User: The target is a DUF3562 domain-containing protein from Micrococcaceae: MMVDSPPRQAEALGMTNEPEVRALMAVVDRLAERFPEEPRSVIENVVAEEHRVLDDGPIRDYVPVLVERAARLRLTQH

The starting antibody Fv, with each chain numbered sequentially, is: VH: QVQLVQSGAEVKKPGASVKVSCKAFGYTFDDYDIHWVRQAPGQGLEWVGWIIPFNGVTRYAQKFQGRVTMTRDTSISTAYMELSRLRSDDTAVYYCARQDPYLPFILDSWGQGTMVTVSS VL: DIQMTQSPSSVSASVGDRVTIACQASQYISNYLNWYQQRPGKAPQLLIYKASNLQSGVPSRFSGSGSGTDFTLTINSLQPEDFATYYCQQYINWPLTFGGGTKLEIK

Structure prediction before any mutation:
């Protein structure tokens, strides 16, 4: 895993107070287990891309579910 | 052809439970969420809840919390809704409906409905 | 919960007429609104999603417009098969909520 700069660690502290971001980190972990042949950085990028599509989307507590679904389908086709 | 086929009509007494099934055809069951929506006679539509088939995660409307359980059996592409402690105002047609995985909360295919009648 | 108010509750119209059905949300919902058609004795069917997008297989005489809190469904050149009840549904927040319906009766 390529560890990001201090700003990402600051985001992680905000993440403990931000359920959506924390749930997305769990999504990456689950996808890495499901797709062990995929580099983690690829999975992180796919998750981040799908998350950005939903930035102003509805029903925010469902966003991690949507992101995981979309990322899983992309990785299955990958 | 995408199709959702529901179990047959049920007549129940107050206090009983009912379990309605919804079998999916023509698509990959695990990839699409299932919602349950009910309609009392002569009335509008009311969202009951939803289930994610691949992991079983659910969410229910608050008024049904504690009385409804949504499950699925992925091996037979079937979703279930069980409603307990039935009362007369639970009399309704219960629909299952499929959600698009890329266009969430858009219910693009519906089952034929299951009439549940609760009478003493 | 977000309340969805439809008007009118019923309307009678003739074949060939243009009919407009209104839906108003109790708070801002952006364009996260769907329209469904329910013919008598049948399950609802999706007509319009995300306020203005026509579902595949739906006739082009149907259209949707609006954003924010005020939305309309328009049927141009009404046909006999359009006799049905129409529901709007918001999906910006839990729980999903529907309008009370507009019953379209054709003379």
């Amino acid at each position: 895993m390529m560890v990001d700069s201090p700003p990402r660690q600051a985001e992680a502290l905000g993440m403990t107070n931000e359920p959506e971001v924390r749930a997305l980190m769990a999504v990456v972990d689950r996808l890495a287990e499901r797709f062990p042949e995929e580099p983690r950085s690829v999975i992180e990028n796919v998750v981040a891309e799908e998350h950005r599509v939903l930035d102003d989307g509805p029903i925010r507590d469902y966003v991690p579910v949507l992101v995981e679904r979309a990322a899983r389908l992309r990785l299955t086709q990958h | 052809q995408v199709q959702l086929v529901q179990s047959g009509a049920e007549v129940k007494k107050p206090g009983a439970s009912v379990k309605v099934s919804c079998k999916a055809f023509g698509y990959t069951f695990d990839d699409y969420d299932i919602h349950w929506v009910r309609q009392a006679p002569g009335q509008g539509l009311e969202w009951v809840g939803w289930i994610i088939p691949f992991n079983g995660v659910t969410r229910y409307a608050q008024k049904f919390q504690g009385r409804v359980t949504m499950t699925r059996d992925t091996s037979i592409s079937t979703a279930y809704m069980e409603l307990s402690r039935l009362r007369s105002d639970d009399t309704a047609v219960y629909y299952c409906a499929r959600q698009d995985p890329y266009l969430p909360f858009i219910l693009d295919s519906w089952g034929q409905g299951t009439m549940v009648t609760v009478s003493s | 919960d977000i309340q969805m108010t439809q008007s009118p509750s019923s309307v009678s119209a003739s074949v060939g007429d243009r009919v407009t059905i209104a839906c108003q949300a109790s708070q801002y919902i952006s364009n996260y609104l769907n329209w469904y058609q329910q013919r008598p004795g049948k399950a609802p069917q999706l007509l319009i999603y995300k306020a203005s997008n026509l579902q595949s297989g739906v006739p082009s005489r149907f259209s949707g417009s609006g954003s924010g809190t005020d939305f309309t469904l328009t049927i141009n050149s009404l046909q006999p098969e359009d006799f049905a009840t129409y529901y709007c549904q918001q999906y910006i927040n839990w729980p999903l909520t529907f309008g009370g319906g507009t019953k379209l009766e054709i003379k």

Expert: All structures and outcomes here are computed predictions, untested by experiment.

User: What does methionine in place of H:Pro104 do, with valine in place of H:Phe105?

Expert: These heavy-chain CDR3 residues contact the target, whose residues carry no prefix: the proline meets Leu66, the phenylalanine Ile59 and Tyr62. The variant is a poorer predicted binder and is dropped. Its pose is uncertain, but valine may be too small to replace the ring.

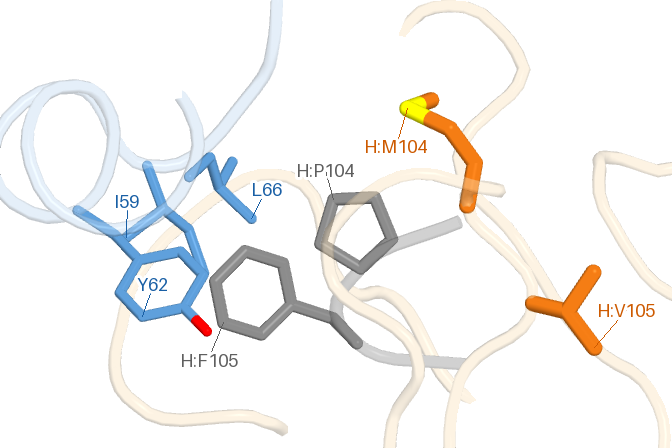
Methionine and valine in place of H:Pro104 and H:Phe105, overlaid on the earlier pose, with old side chains gray, new ones orange, and target Ile59, Tyr62 and Leu66 blue. Here and below, any dashes link polar atoms that lie close in one sampled model; the text goes by what most predictions agree on, which may be fewer bonds.

User: And isoleucine in place of H:Pro101?

Expert: The proline only grazes Leu66, Arg69 and Leu73. The mutation is predicted to be neutral, with no reliable pose to interpret. The starting antibody remains the working design.

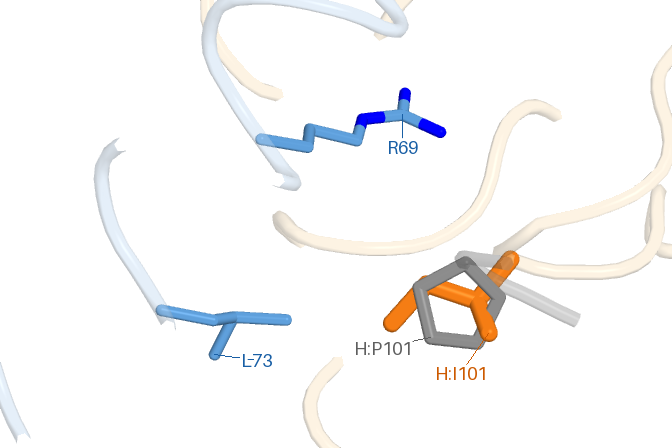
Isoleucine in place of H:Pro101, with target Arg69 and Leu73.

User: Leucine in place of H:Asp31, with aspartate in place of the light chain's L:Asn93?

Expert: H:Asp31 forms a salt bridge with Arg72 and a backbone hydrogen bond to Arg69, while L:Asn93 brushes Ile59. Expected binding is about the same, so neither is kept. Leucine retains the backbone bond and rests against Arg69 and Leu73, perhaps offsetting the lost bridge.

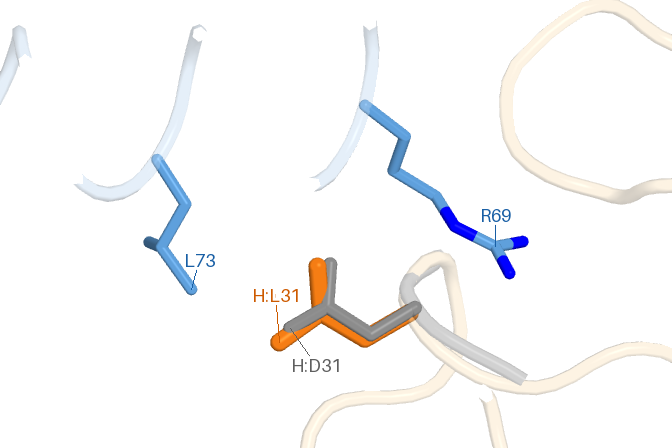
Leucine in place of H:Asp31, with target Arg69 and Leu73 and the old binder overlaid on the new pose.

User: What about phenylalanine in place of H:Asn55?

Expert: This CDR2 asparagine has no consistent target contact. The mutation is predicted to be beneficial and enters the working design. The ring lies against Val65, Glu68, Arg69 and Arg72, and neighboring H:Phe54 gains contact with Arg69 and Leu73. Covering this helix face probably helps, since even charged side chains offer nonpolar stems.

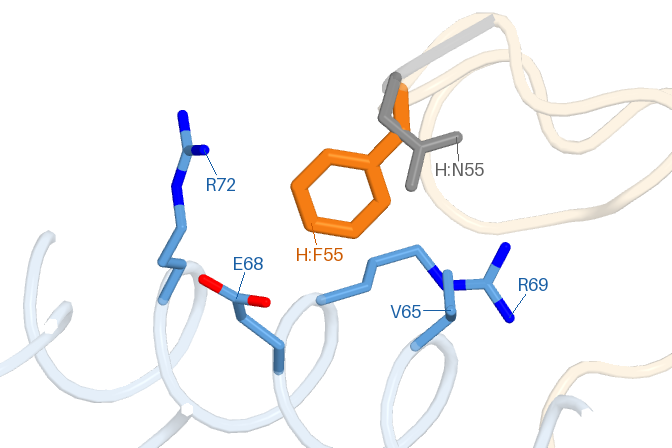
Phenylalanine in place of H:Asn55, with target Val65, Glu68, Arg69 and Arg72 and the old binder overlaid on the new pose.

User: Leucine in place of L:Trp94, plus valine in place of L:Leu96?

Expert: The tryptophan sits against Ile59 and Tyr62 and hydrogen-bonds to Asp61; L:Leu96 skims Ile59. This variant is expected to be a weaker binder and is set aside. L:Leu94 keeps the packing but has no side-chain hydrogen-bond donor, and the salt bridge from H:Arg59 to Asp61 also disappears. Losing both partners of Asp61 may be the cost.

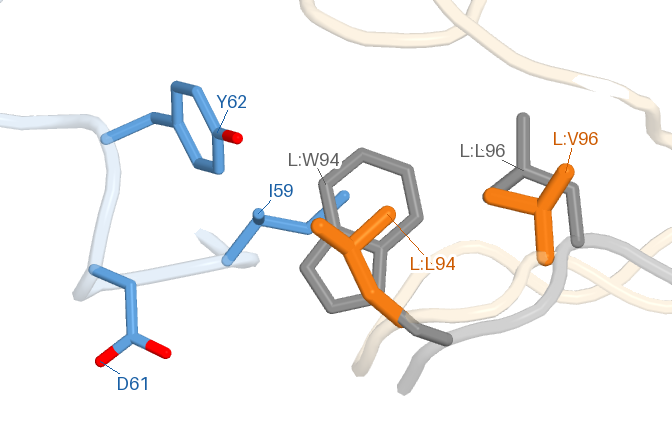
Leucine and valine in place of L:Trp94 and L:Leu96, with target Ile59, Asp61 and Tyr62.

User: Isoleucine in place of H:Val57, and phenylalanine in place of L:Ile92?

Expert: In the working design, H:Val57 contacts Tyr62, and L:Ile92 only just reaches Pro58 and Ile59. The result is a better predicted binder, so both carry forward. H:Ile57 spans Tyr62 and Val65, and L:Phe92 rests on Pro58. The larger side chains may fill space better, although some nearby contacts are lost and neither mutation can be credited alone.

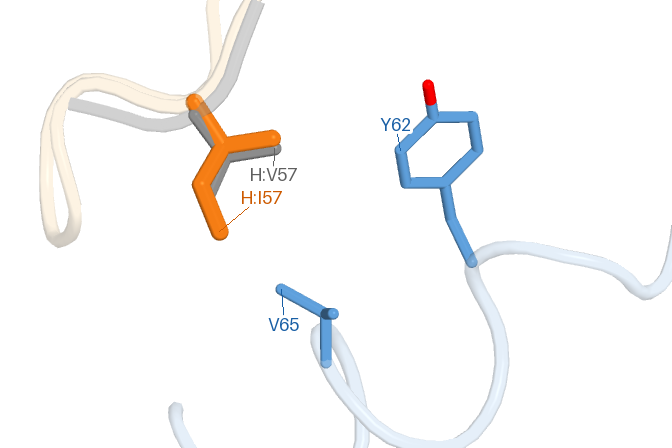
Isoleucine in place of H:Val57, with target Tyr62 and Val65.

User: How about valine in place of both H:Phe105 and L:Trp94?

Expert: Both rings contact Ile59, and the tryptophan also engages Tyr62 and Asp61. The pair is predicted to be strongly deleterious and is discarded. No dependable pose emerges, but two short valines plausibly leave Ile59 poorly covered.

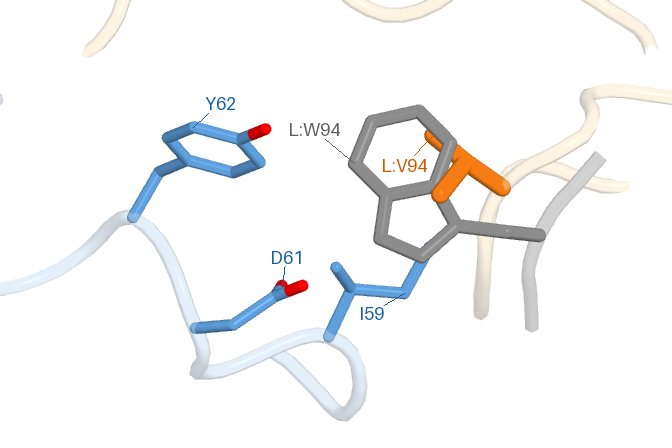
Valine in place of L:Trp94, overlaid on the earlier pose, with target Ile59, Asp61 and Tyr62.

User: Glutamate in place of H:Asp33, with leucine in place of H:Pro104?

Expert: The aspartate forms a salt bridge with Arg69, and the proline now lies against Leu54. This round gives a better predicted binder, which becomes the working design. Glutamate preserves the bridge, and both new residues contact Leu66, as does H:Ile52. Their added reach probably helps bury that leucine.

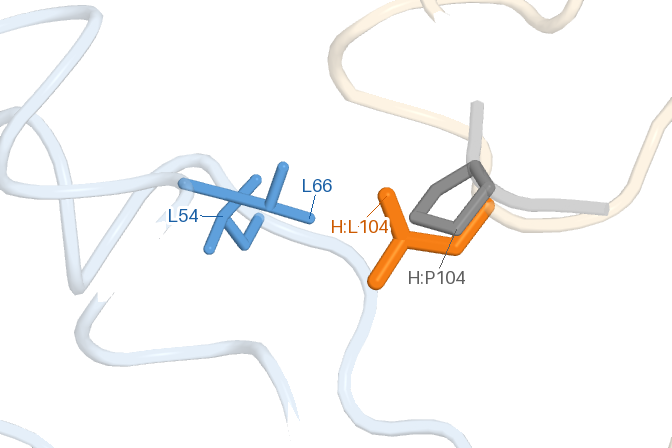
Leucine in place of H:Pro104, with target Leu54 and Leu66.

User: Tyrosine in place of H:Pro101, and serine in place of L:Leu96?

Expert: The proline lightly touches Leu54 and Arg69, the leucine Ile59. A weaker binder is expected, so neither stays. Tyrosine makes only glancing contacts and serine no steady ones, which leaves the decline largely unexplained.

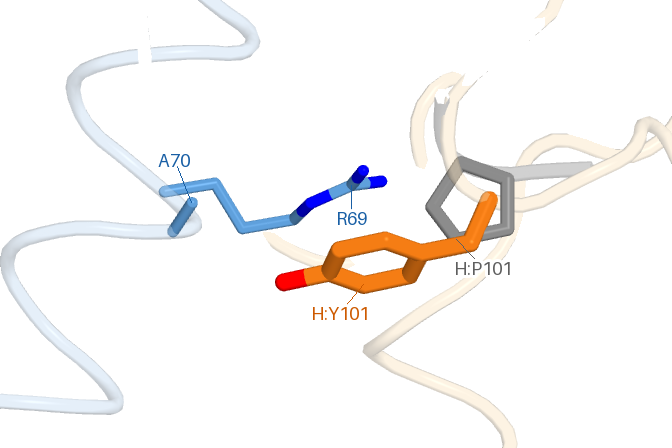
Tyrosine in place of H:Pro101, with target Arg69 and Ala70.

User: What of valine in place of H:Arg59, with leucine in place of H:Tyr102?

Expert: The arginine pairs with Asp61 and leans on Tyr62. The tyrosine contacts Val53 and shares a backbone hydrogen bond with Asp55. The variant is a far poorer predicted binder and is rejected. All these contacts survive except the Asp61 salt bridge, making its loss the likeliest cause, though the mutations are not separated.

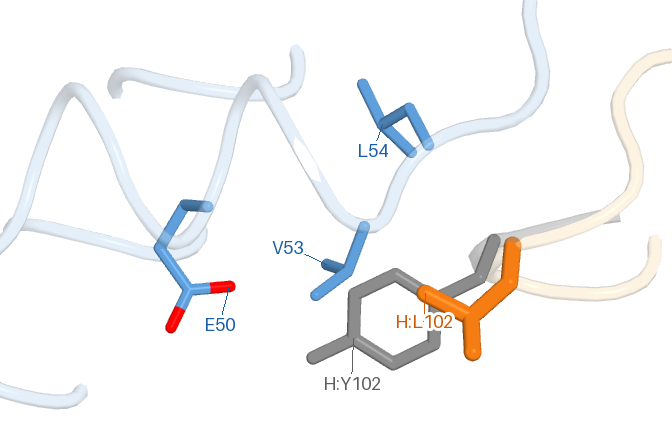
Leucine in place of H:Tyr102, with target Glu50, Val53 and Leu54.

User: Tyrosine in place of H:Glu33, plus leucine in place of H:Ile57?

Expert: The glutamate touches Leu66 and pairs with Arg69; the isoleucine covers Tyr62 and Val65. This is expected to be a much weaker binder, so the working design stands. The pose is unresolved, but tyrosine cannot supply the negative charge and may crowd the site.

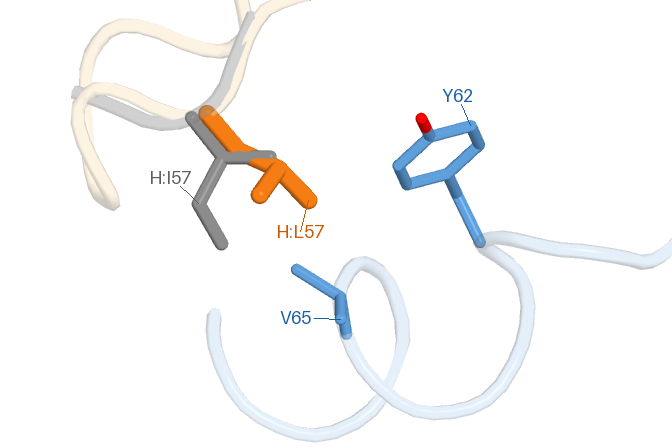
Leucine in place of H:Ile57, overlaid on the earlier pose, with target Tyr62 and Val65.

User: Phenylalanine in place of H:Thr58, and valine in place of L:Phe92?

Expert: The threonine grazes Tyr62, while L:Phe92 lies on Pro58. Together the mutations are predicted to be deleterious and are left out. Both positions keep their partners, so the cause is unclear, though valine may cover proline less well than a flat ring does.

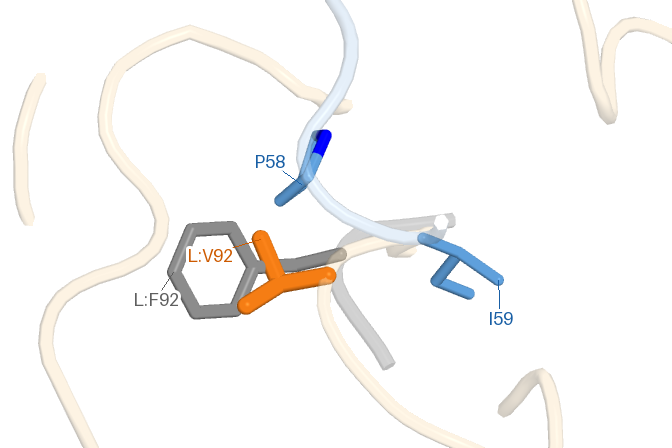
Valine in place of L:Phe92, with target Pro58 and Ile59.

User: And just valine in place of H:Thr58?

Expert: The threonine again has only its slight contact with Tyr62. The mutation is predicted to be neutral and is not adopted. Valine is similar in shape and equally peripheral, suggesting that the hydroxyl adds little.

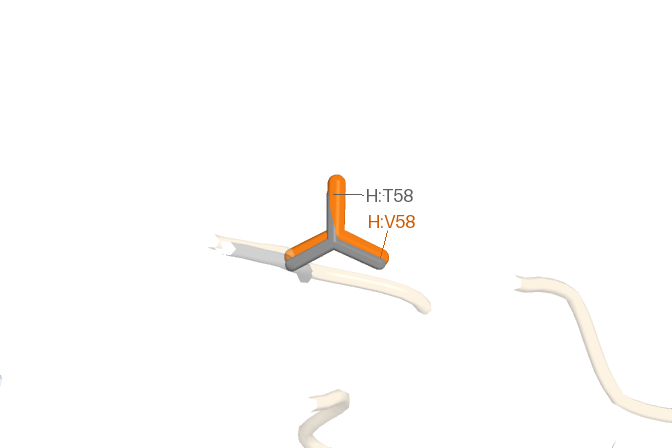
Valine in place of H:Thr58, with no target residue near enough to draw.

User: Tyrosine in place of H:Asp30, with glutamine in place of L:Tyr32?

Expert: The aspartate brushes Arg69, and L:Tyr32 lies over Gly57 and Pro58. The outcome is a poorer predicted binder, so both are dropped. H:Tyr30 reaches Leu73, but glutamine keeps only Pro58. Reduced cover of the target loop may outweigh the new contact.

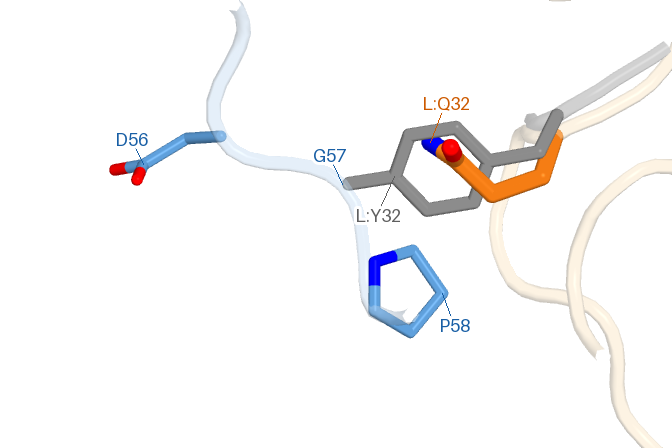
Glutamine in place of L:Tyr32, with target Asp56, Gly57 and Pro58.

User: Leucine in place of H:Ile52, and aspartate in place of H:Ile106?

Expert: H:Ile52 sits against Tyr62 and Leu66, whereas H:Ile106 has no lasting target contact. Predicted to be strongly deleterious, the pair is discarded. Without a trustworthy pose, altered branching at H:52 and a charge unsettling heavy CDR3 are only possible explanations.

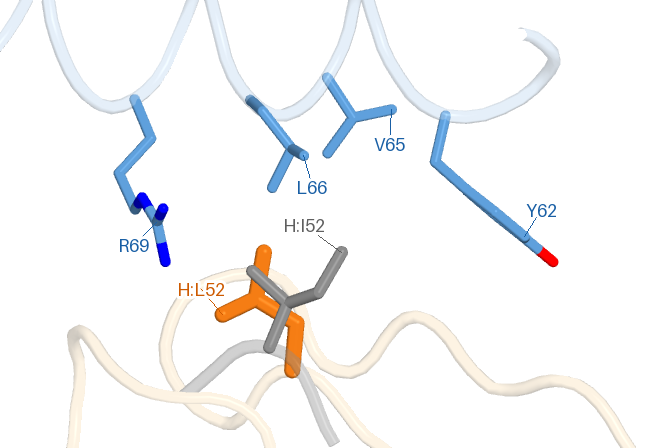
Leucine in place of H:Ile52, with target Tyr62, Val65, Leu66 and Arg69.

User: Aspartate in place of H:Glu33, with lysine in place of H:Phe55?

Expert: The glutamate engages Leu66 and Arg69, and the ring covers Val65, Glu68 and Arg69. The variant is expected to be a weaker binder and is not kept. Aspartate holds the Arg69 bridge but loses Leu66. Lysine pairs with Glu68 yet approaches the target's positive Arg30. Lost packing and repulsion probably outweigh the new salt bridge.

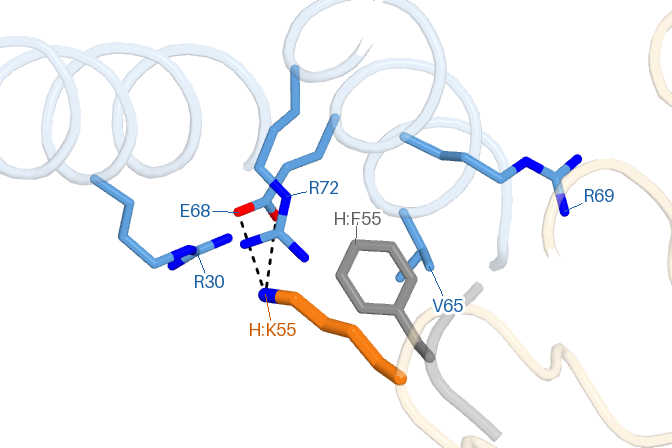
Lysine in place of H:Phe55, with target Arg30, Val65, Glu68, Arg69 and Arg72.

User: Which design is best overall?

Expert: The one carrying H:Glu33, H:Phe55, H:Ile57, H:Leu104 and L:Phe92: VH: QVQLVQSGAEVKKPGASVKVSCKAFGYTFDDYEIHWVRQAPGQGLEWVGWIIPFFGITRYAQKFQGRVTMTRDTSISTAYMELSRLRSDDTAVYYCARQDPYLLFILDSWGQGTMVTVSS VL: DIQMTQSPSSVSASVGDRVTIACQASQYISNYLNWYQQRPGKAPQLLIYKASNLQSGVPSRFSGSGSGTDFTLTINSLQPEDFATYYCQQYFNWPLTFGGGTKLEIK

It is a far better predicted binder than the start, with moderate confidence in its modelled interface.

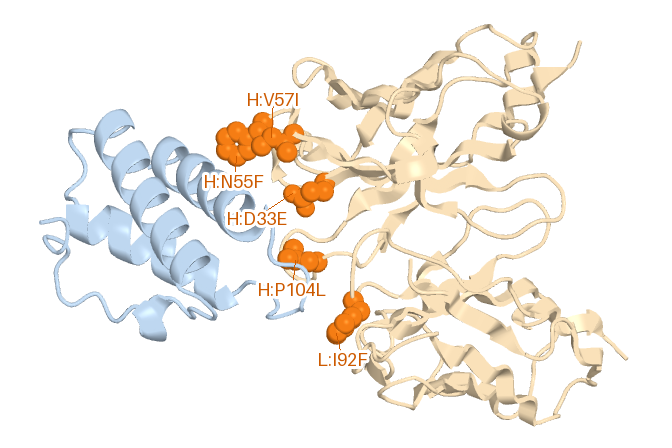
The final complex, with the target pale blue, the binder pale orange and the changed side chains as orange spheres.

User: What does this target want from a binder?

Expert: The predictions favor broad hydrophobic cover of the target helix from Tyr62 to Leu73, using aromatic rings at H:50, H:54 and H:55 and branched aliphatic side chains at H:52, H:57 and H:104. Along the Gly57 to Ile59 loop, they favor aromatics at L:32, L:92, L:94 and H:105.

They also favor partners for the target's charges: H:Glu33 for Arg69, and H:Arg59 and L:Trp94 for Asp61. In the final model, Asp55 meets L:Lys50 and the backbone of H:Tyr102.

They argue against shrinking the rings over the loop, removing those partners of Arg69 and Asp61, or putting lysine at H:55. Most of this rests on paired mutations, and only phenylalanine at H:55 shows a predicted gain on its own.